The target is a putative restriction endonuclease domain-containing protein from Cyanophyceae.

Target sequence: MIIQSVLGNNLIDFDEFINWYPENSDFHYELHNGVITKMPKQRGKYSQIAGFLMTELSFEIKRLGLPYFIPKDCIIKTDDLSGYEPDVIILNRENLENEPRWERESTIILCQSIKLVIEVVSSNWSDDYALKLDVYETLGISEYWIVDYLGLGGRKFIGYPKQPTLTIYTFENGDYQPRQFRKNETIKSPTFPQLTLNTEIIFRGK

Starting nanobody, numbered sequentially along the chain: QVQLQESGGGLVQAGGSLRLSCAASGNIKGFNSMGWYRQAPGKEREFVAAITFFGVTAYADSVKGRFTISRDNAKNTVYLQMNSLKPEDTAVYYCASANLKYWGQGTQVTVSS

Co-folded model of the target and the binder:
Amino acid sequence: MIIQSVLGNNLIDFDEFINWYPENSDFHYELHNGVITKMPKQRGKYSQIAGFLMTELSFEIKRLGLPYFIPKDCIIKTDDLSGYEPDVIILNRENLENEPRWERESTIILCQSIKLVIEVVSSNWSDDYALKLDVYETLGISEYWIVDYLGLGGRKFIGYPKQPTLTIYTFENGDYQPRQFRKNETIKSPTFPQLTLNTEIIFRGK
Amino acid sequence: QVQLQESGGGLVQAGGSLRLSCAASGNIKGFNSMGWYRQAPGKEREFVAAITFFGVTAYADSVKGRFTISRDNAKNTVYLQMNSLKPEDTAVYYCASANLKYWGQGTQVTVSS
């Protein structure tokens, strides 16, 4: 849902968005090219998949002793008119001292702070495959997962016939390189090369 | 492969200015977010400034208000304008991709009192 500004040419910049963002809100918001966007309330299956991934990736981080963590909430400021709140984000603790907006605003600017971003697809699938994919690639974020557990993405993104698909984009030589996983395939994550999750388990959320 | 080439370092009196340049060659998308780091003798390399492809900037507290990072995307070049230089700014300055995968060779900046 879009919350439009009162004036058509009065775009909201990121500072105004952060100052506007309600404390203790029941909803999450993003800023899309100067327009505040109210994110839909997560449905149970969507939430279950995101929560499962947070748990499994946290175990892998701990098992390997990596200096990473998964914050409860985090905004990526992508430009002066945009900021996204990913479903799952993995941050490098060692880089937070360089993040000027982390302490007070839970906001990340620099791609070196980010090890992995995960979006679980909902009815607004074009945001994940078109808008956010382009932005994350342009910022140079190392690894991006699109968890399309309902097969909602367009044919050019998930093929035909449409089916549940997990796509991992890896930033290589200036571009994202996609790798897709379906059915019961074991995913391959450059950030977690020993991870042994398959897509069937991920899509079930357990 | 991607290469980063710094230029513009040198000797300058305290209070003076220098402008560093970092030219990138190779895939333009590999240099979408760029940063400057510096290392003084006997110290750890430290963050100075970063800029994203979309122009979002971040600065270390020690340089905020004195240094300005900018970019020219047509030339694949990032700049660091350093004003009001102090002797403690003396260091080798490195250009890096923001994911810290690619580094330049460094350029010396020396600020005399």

All structures and outcomes here come from comparing computed models, not from measurements.

## Mutant 1: F54I

The binder's F54, in CDR2, rests against target residues D79, T138 and L139. Is F54I likely to be harmful to binding?

Prediction: Yes, likely harmful. The mutant cannot be placed reliably on the target, so its contacts are unknown. Isoleucine may cover less of this surface than the broad ring does. The starting design remains the current lead.

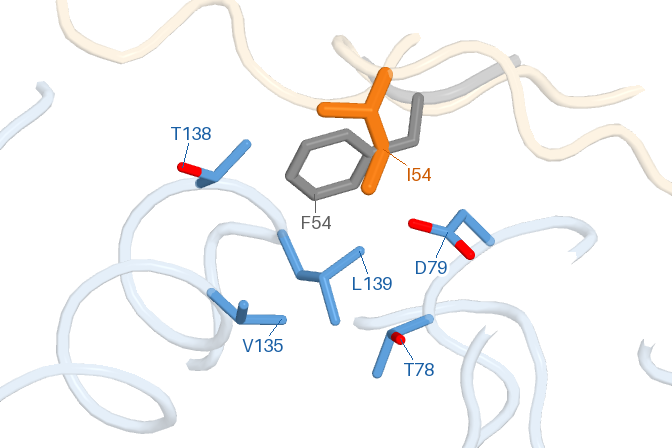
F54I, with the old side chain gray, the new one orange, and target residues including D79, T138 and L139 blue. Here and below, any dashes link polar atoms that lie close in one sampled model; the text follows the consensus of the predictions, so the two can differ.

## Mutant 2: F53R

Next door in CDR2, F53 lies against T138 in a target helix. Would F53R hurt how this binder sticks to the target?

Prediction: Yes, it's predicted to hurt. No dependable model of the complex emerges, but a long, charged side chain may be a poor substitute for a nonpolar one here.

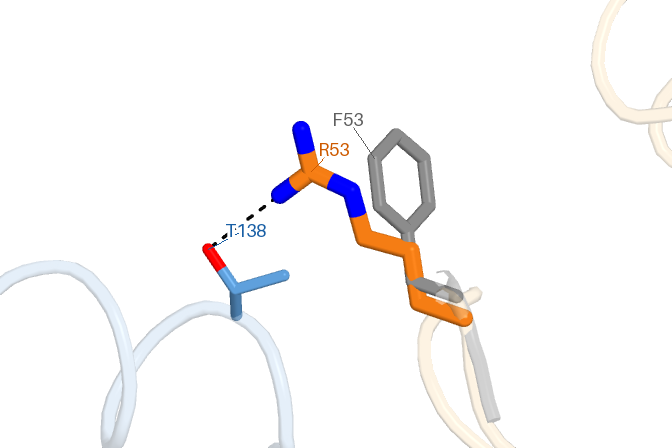
F53R beside target residue T138.

## Mutant 3: S33A

S33, in the binder's CDR1, hydrogen-bonds to the backbone of target L139. Does S33A weaken or strengthen the binder's grip?

Prediction: It is expected to weaken it. How the mutant sits is uncertain. Alanine lacks the serine hydroxyl, so loss of that hydrogen bond is a plausible cause.

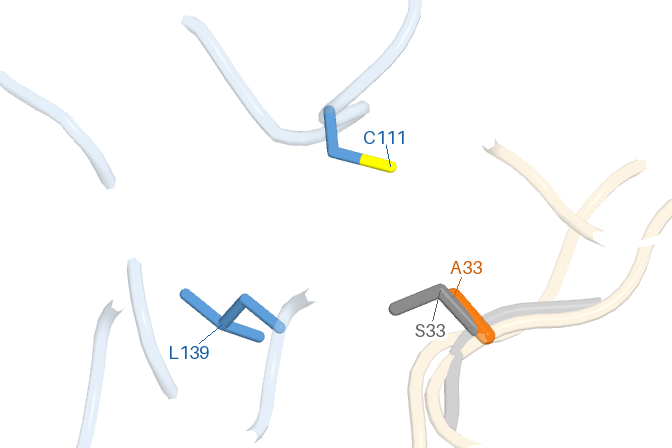
S33A with target residues C111 and L139.

## Mutant 4: G30L

G30, in CDR1, only grazes target F171 and G174. What is the expected affinity change for G30L?

Prediction: A large increase. Leucine settles against the target loop at N173 and G174, although binder K29 and N32 stop packing against target D175 and T138, respectively. It probably fills space that glycine leaves empty. G30L joins the current lead.

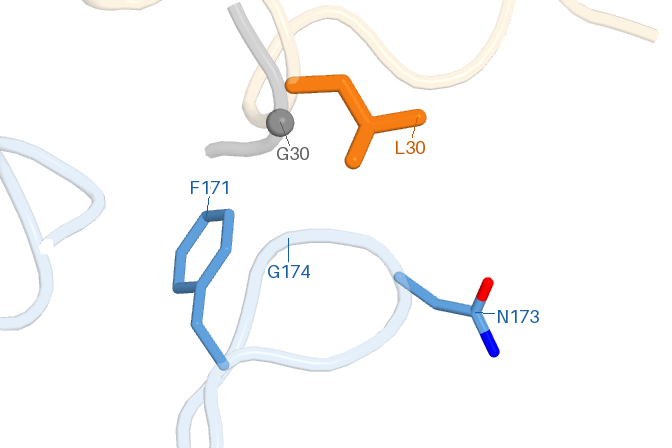
G30L with target residues F171, N173 and G174.

## Mutant 5: V56N

V56, in CDR2, touches target K77, D79 and I109. Is V56N likely to harm binding?

Prediction: No, likely beneficial. Asparagine hydrogen-bonds to the target backbone at K77 and T78 and to the K77 side chain, while still touching I109. Elsewhere, binder A98 meets target Q112, binder Y37 loses its bond to that residue, and binder F47 leaves target L110. An amide seems to suit the strand's polar groups, which valine's side chain cannot bond with. The current lead becomes G30L/V56N.

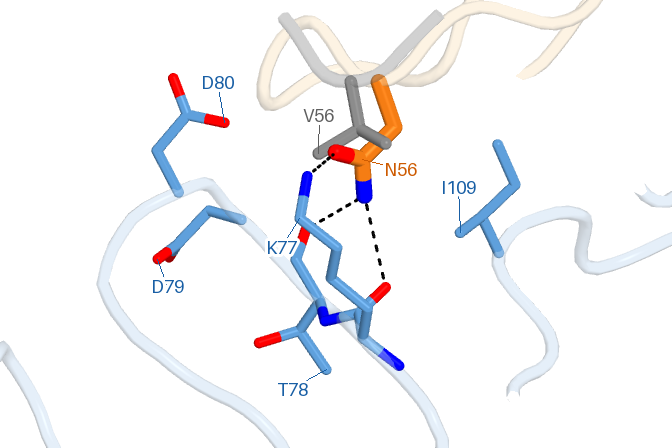
V56N with target residues K77, T78, D79 and I109.

## Mutant 6: F53S

In the current lead, F53 still leans on target T138. Would F53S hurt how the binder sticks?

Prediction: Yes, it's predicted to hurt badly. Serine touches target T138 and bonds to its backbone, but binder T52 leaves target L139 and binder N56 loses its bond to the target K77 backbone. The position may prefer a nonpolar side chain, even at the price of a hydrogen bond.

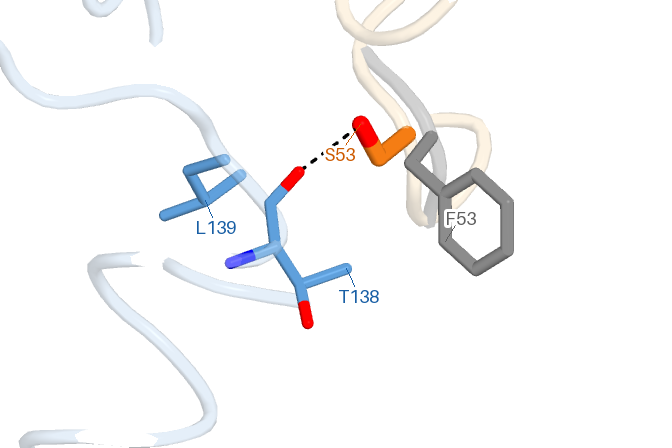
F53S with target residues T138 and L139.

## Mutant 7: T52V

T52, in CDR2, sits against target L139. Does T52V strengthen or weaken the grip?

Prediction: It should weaken it greatly. Valine keeps target L139 and adds L110, so the contacts do not explain the drop. The two side chains are similar in shape, which suggests that threonine's hydroxyl matters, perhaps for the loop's conformation.

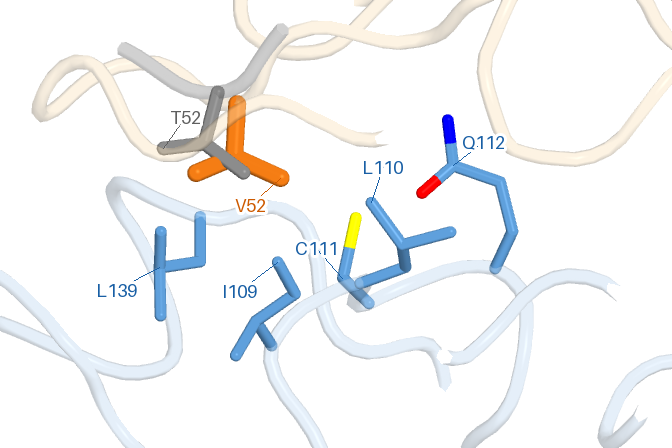
T52V among target residues including L110 and L139.

## Mutant 8: L30F

The binder's L30 covers target loop residues N173 and G174. What is the expected affinity change for L30F?

Prediction: A decrease. Phenylalanine keeps both contacts and also reaches target F171, leaving no obvious cause. The rigid ring may fit less comfortably than leucine.

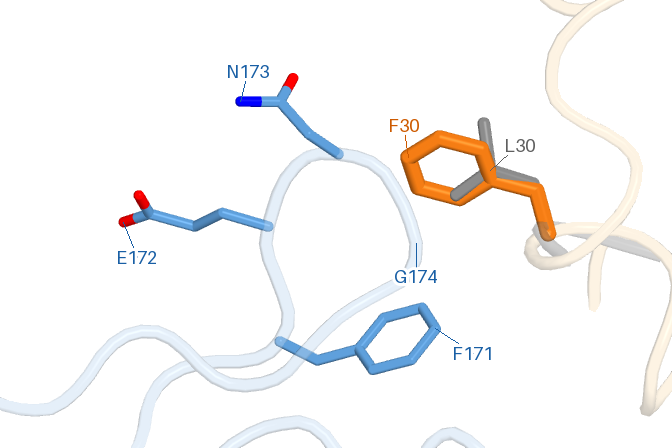
L30F with target residues F171, N173 and G174.

## Mutant 9: N56D

The binder's N56 hydrogen-bonds to target K77 and T78 and touches I109. Is N56D likely to be harmful to binding?

Prediction: Yes, likely very harmful. Aspartate forms a salt bridge with target K77, but loses the backbone bonds and sits near the target's negative D80. Binder S33, T52 and F54 also lose contacts at target T138 and L139, despite gains at F171 and N173. Charge repulsion and the missing amide donor probably outweigh the salt bridge.

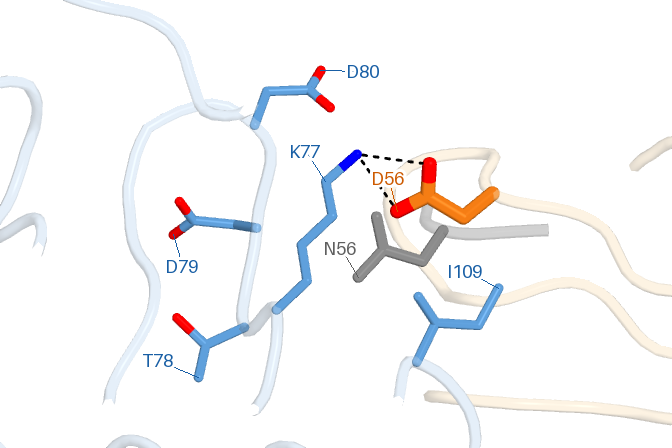
N56D with target residues K77, T78, D80 and I109.

## Mutant 10: A58E

A58, in CDR2, nestles against target loop residues P100 and L110. Would A58E hurt how the binder sticks?

Prediction: Yes, it's predicted to hurt a great deal. The model finds no convincing arrangement for the complex. Glutamate is probably too large for this nonpolar spot, and burying its charge would add to the cost.

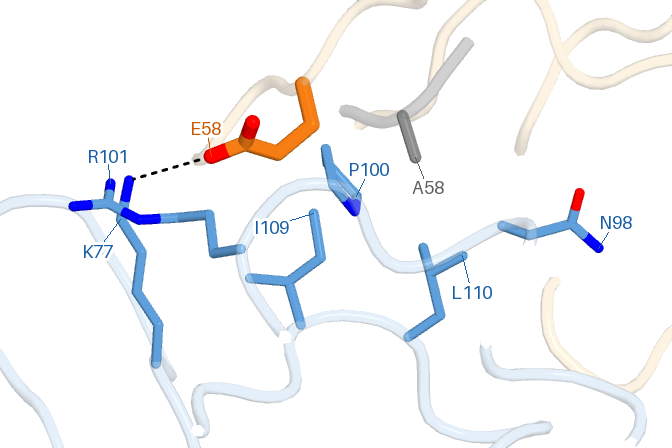
A58E among target residues including P100 and L110.

## Mutant 11: F53I

The binder's F53 has target T138 as its packing partner. Does F53I weaken or strengthen the grip?

Prediction: It is expected to strengthen it. Isoleucine only brushes target T138, but binder L30 now reaches target F171 and binder S33 meets target C111. A smaller side chain that stays nonpolar may let CDR1 seat more closely. The current lead becomes G30L/F53I/V56N.

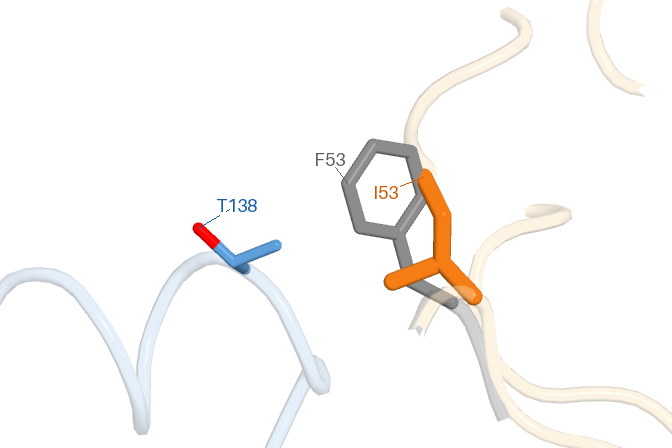
F53I beside target residue T138.

## Mutant 12: S33N

The binder's S33 now touches target C111 as well as bonding to the L139 backbone. What is the expected affinity change for S33N?

Prediction: A decrease. Asparagine keeps the bond and presses on target L139, but leaves C111. Binder L30 and T52 lose target F171 and L139, respectively, and binder N56 loses its bond to the target K77 backbone. The extra bulk may nudge both loops out of place.

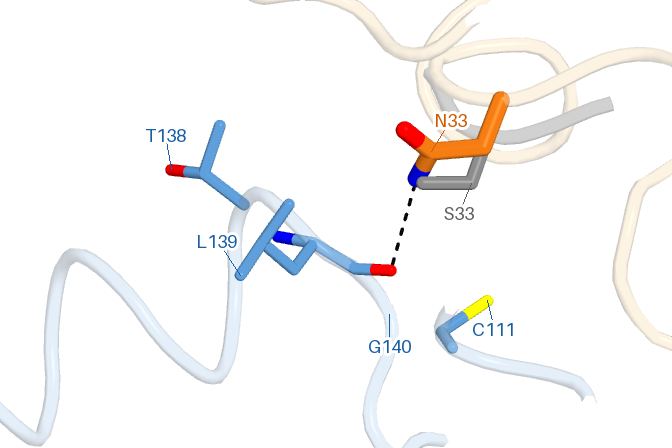
S33N with target residues C111, T138 and L139.

## Mutant 13: A98S

A98, in CDR3, lies against target helix residues C111 and Q112. Is A98S likely to harm binding?

Prediction: Yes, likely harmful. Serine makes only faint contact with either, and binder S33 also loses target C111. A hydroxyl may be awkward where a plain methyl group fits snugly.

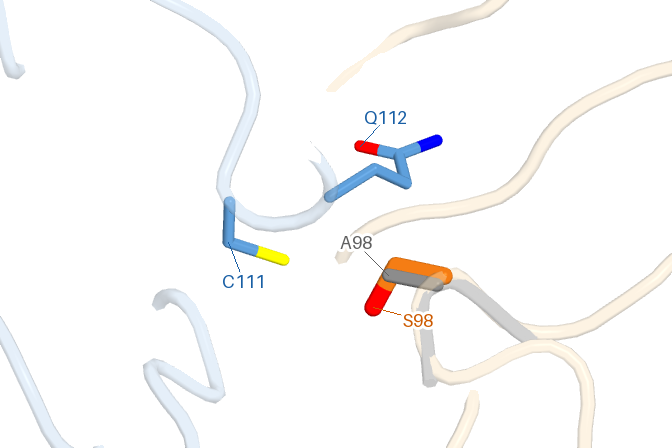
A98S with target residues C111 and Q112.

## Mutant 14: T52W

The binder's T52 still contacts target L139. Would T52W hurt how the binder sticks?

Prediction: Yes, it's predicted to hurt severely. The modelled placement is too uncertain to read contacts from. Tryptophan removes the hydroxyl, as valine does, and probably crowds the site as well.

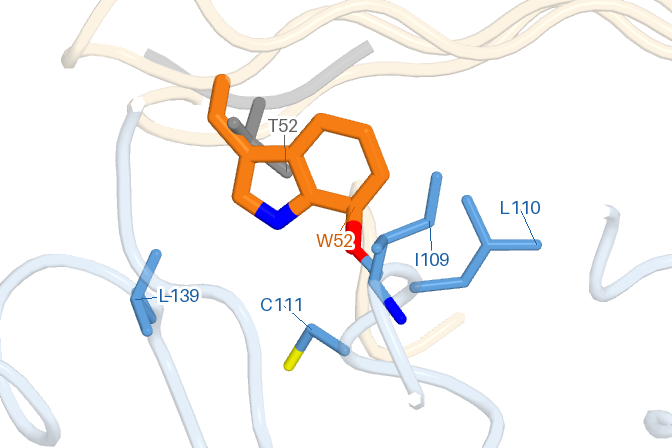
T52W with target residues I109, L110, C111 and L139.

## Mutant 15: N32Q

N32, in CDR1, hydrogen-bonds to the backbone of target T138. Does N32Q strengthen or weaken the grip?

Prediction: It should weaken it sharply. Glutamine touches target T138 and F171 but loses the bond. Binder I53 gains contact with target T138, while binder L30 leaves target F171 and G174 and binder S33 leaves target C111. The longer side chain probably carries the amide past its partner and disturbs CDR1.

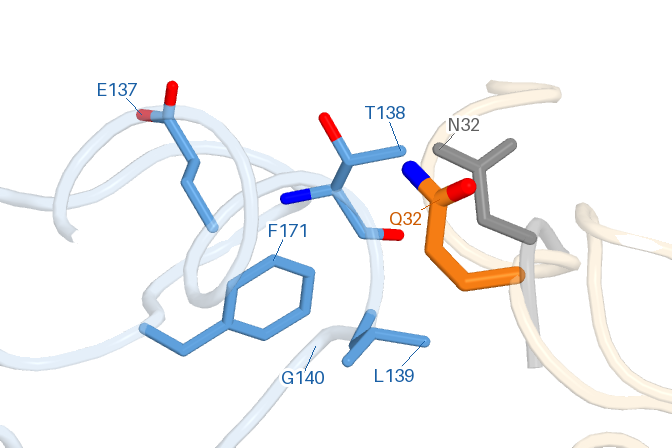
N32Q among target residues including T138 and F171.

## Mutant 16: S33R

The binder's S33 links target C111 and the L139 backbone. What is the expected affinity change for S33R?

Prediction: A large decrease. No reliable structure of the complex results. Arginine probably cannot fit where even asparagine appears too bulky.

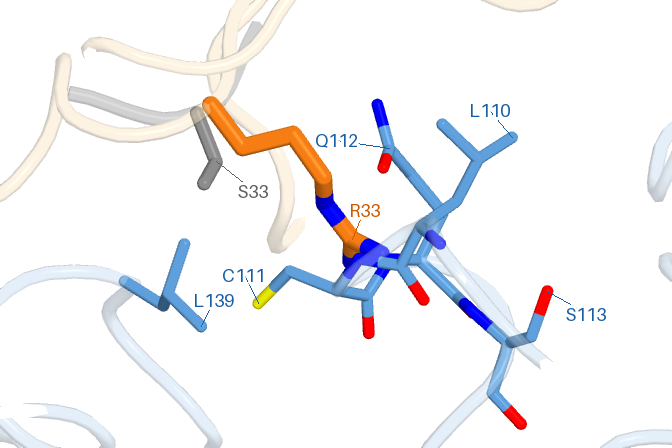
S33R laid onto the current lead's pose, with target residues including C111, Q112 and L139.

## Mutant 17: A58V

The binder's A58 remains tucked against target P100 and L110. Is A58V likely to be harmful to binding?

Prediction: Yes, likely very harmful. Valine keeps both contacts and adds target I109, but binder S33 loses target C111 and its L139 bond, and binder F54 leaves target T78. Together with A58E, this suggests that extra bulk here shifts the binder, even without a charge.

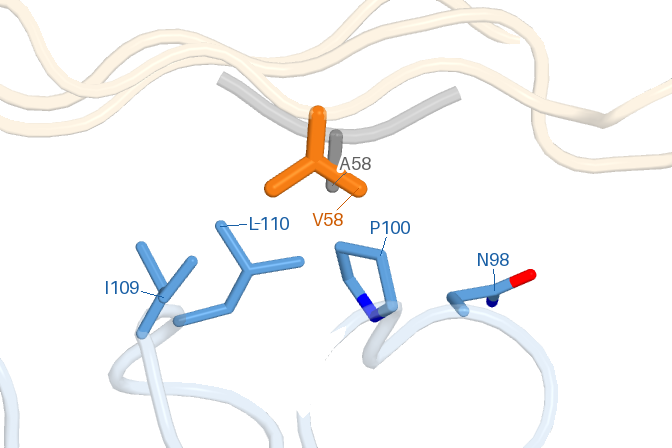
A58V with target residues P100, I109 and L110.

## What this target wants

The best design is G30L/F53I/V56N, with a confidently modelled interface and far better predicted binding than the start.

Final sequence: QVQLQESGGGLVQAGGSLRLSCAASGNIKLFNSMGWYRQAPGKEREFVAAITIFGNTAYADSVKGRFTISRDNAKNTVYLQMNSLKPEDTAVYYCASANLKYWGQGTQVTVSS

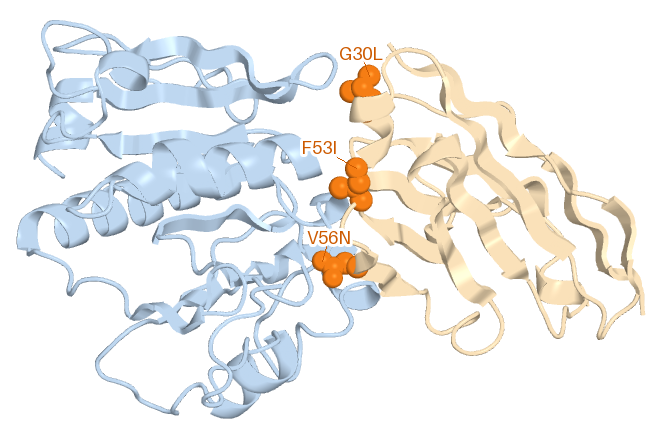
The final complex, with the target pale blue, the binder pale orange and the changed side chains as orange spheres.

In the binder's CDR1, the predictions favor leucine at 30 against target F171, N173 and G174, and short polar side chains, N32 and S33, bonding to the target backbone at T138 and L139. Binder N27 bonds to the target N173 backbone and binder K29 pairs with target D175, though neither is varied here.

In CDR2, they favor threonine at 52, nonpolar isoleucine at 53, phenylalanine at 54 spanning the target's strand and helix, and neutral asparagine at 56 bonding to target K77 and T78. Alanine suits both binder position 58, against target P100 and L110, and CDR3 position 98, against target C111 and Q112.

The predictions argue against extra bulk at binder positions 32, 33, 52 and 58, removing the hydroxyl at 33 or 52, polar side chains at 53 or 98, and negative charge at 56 or 58.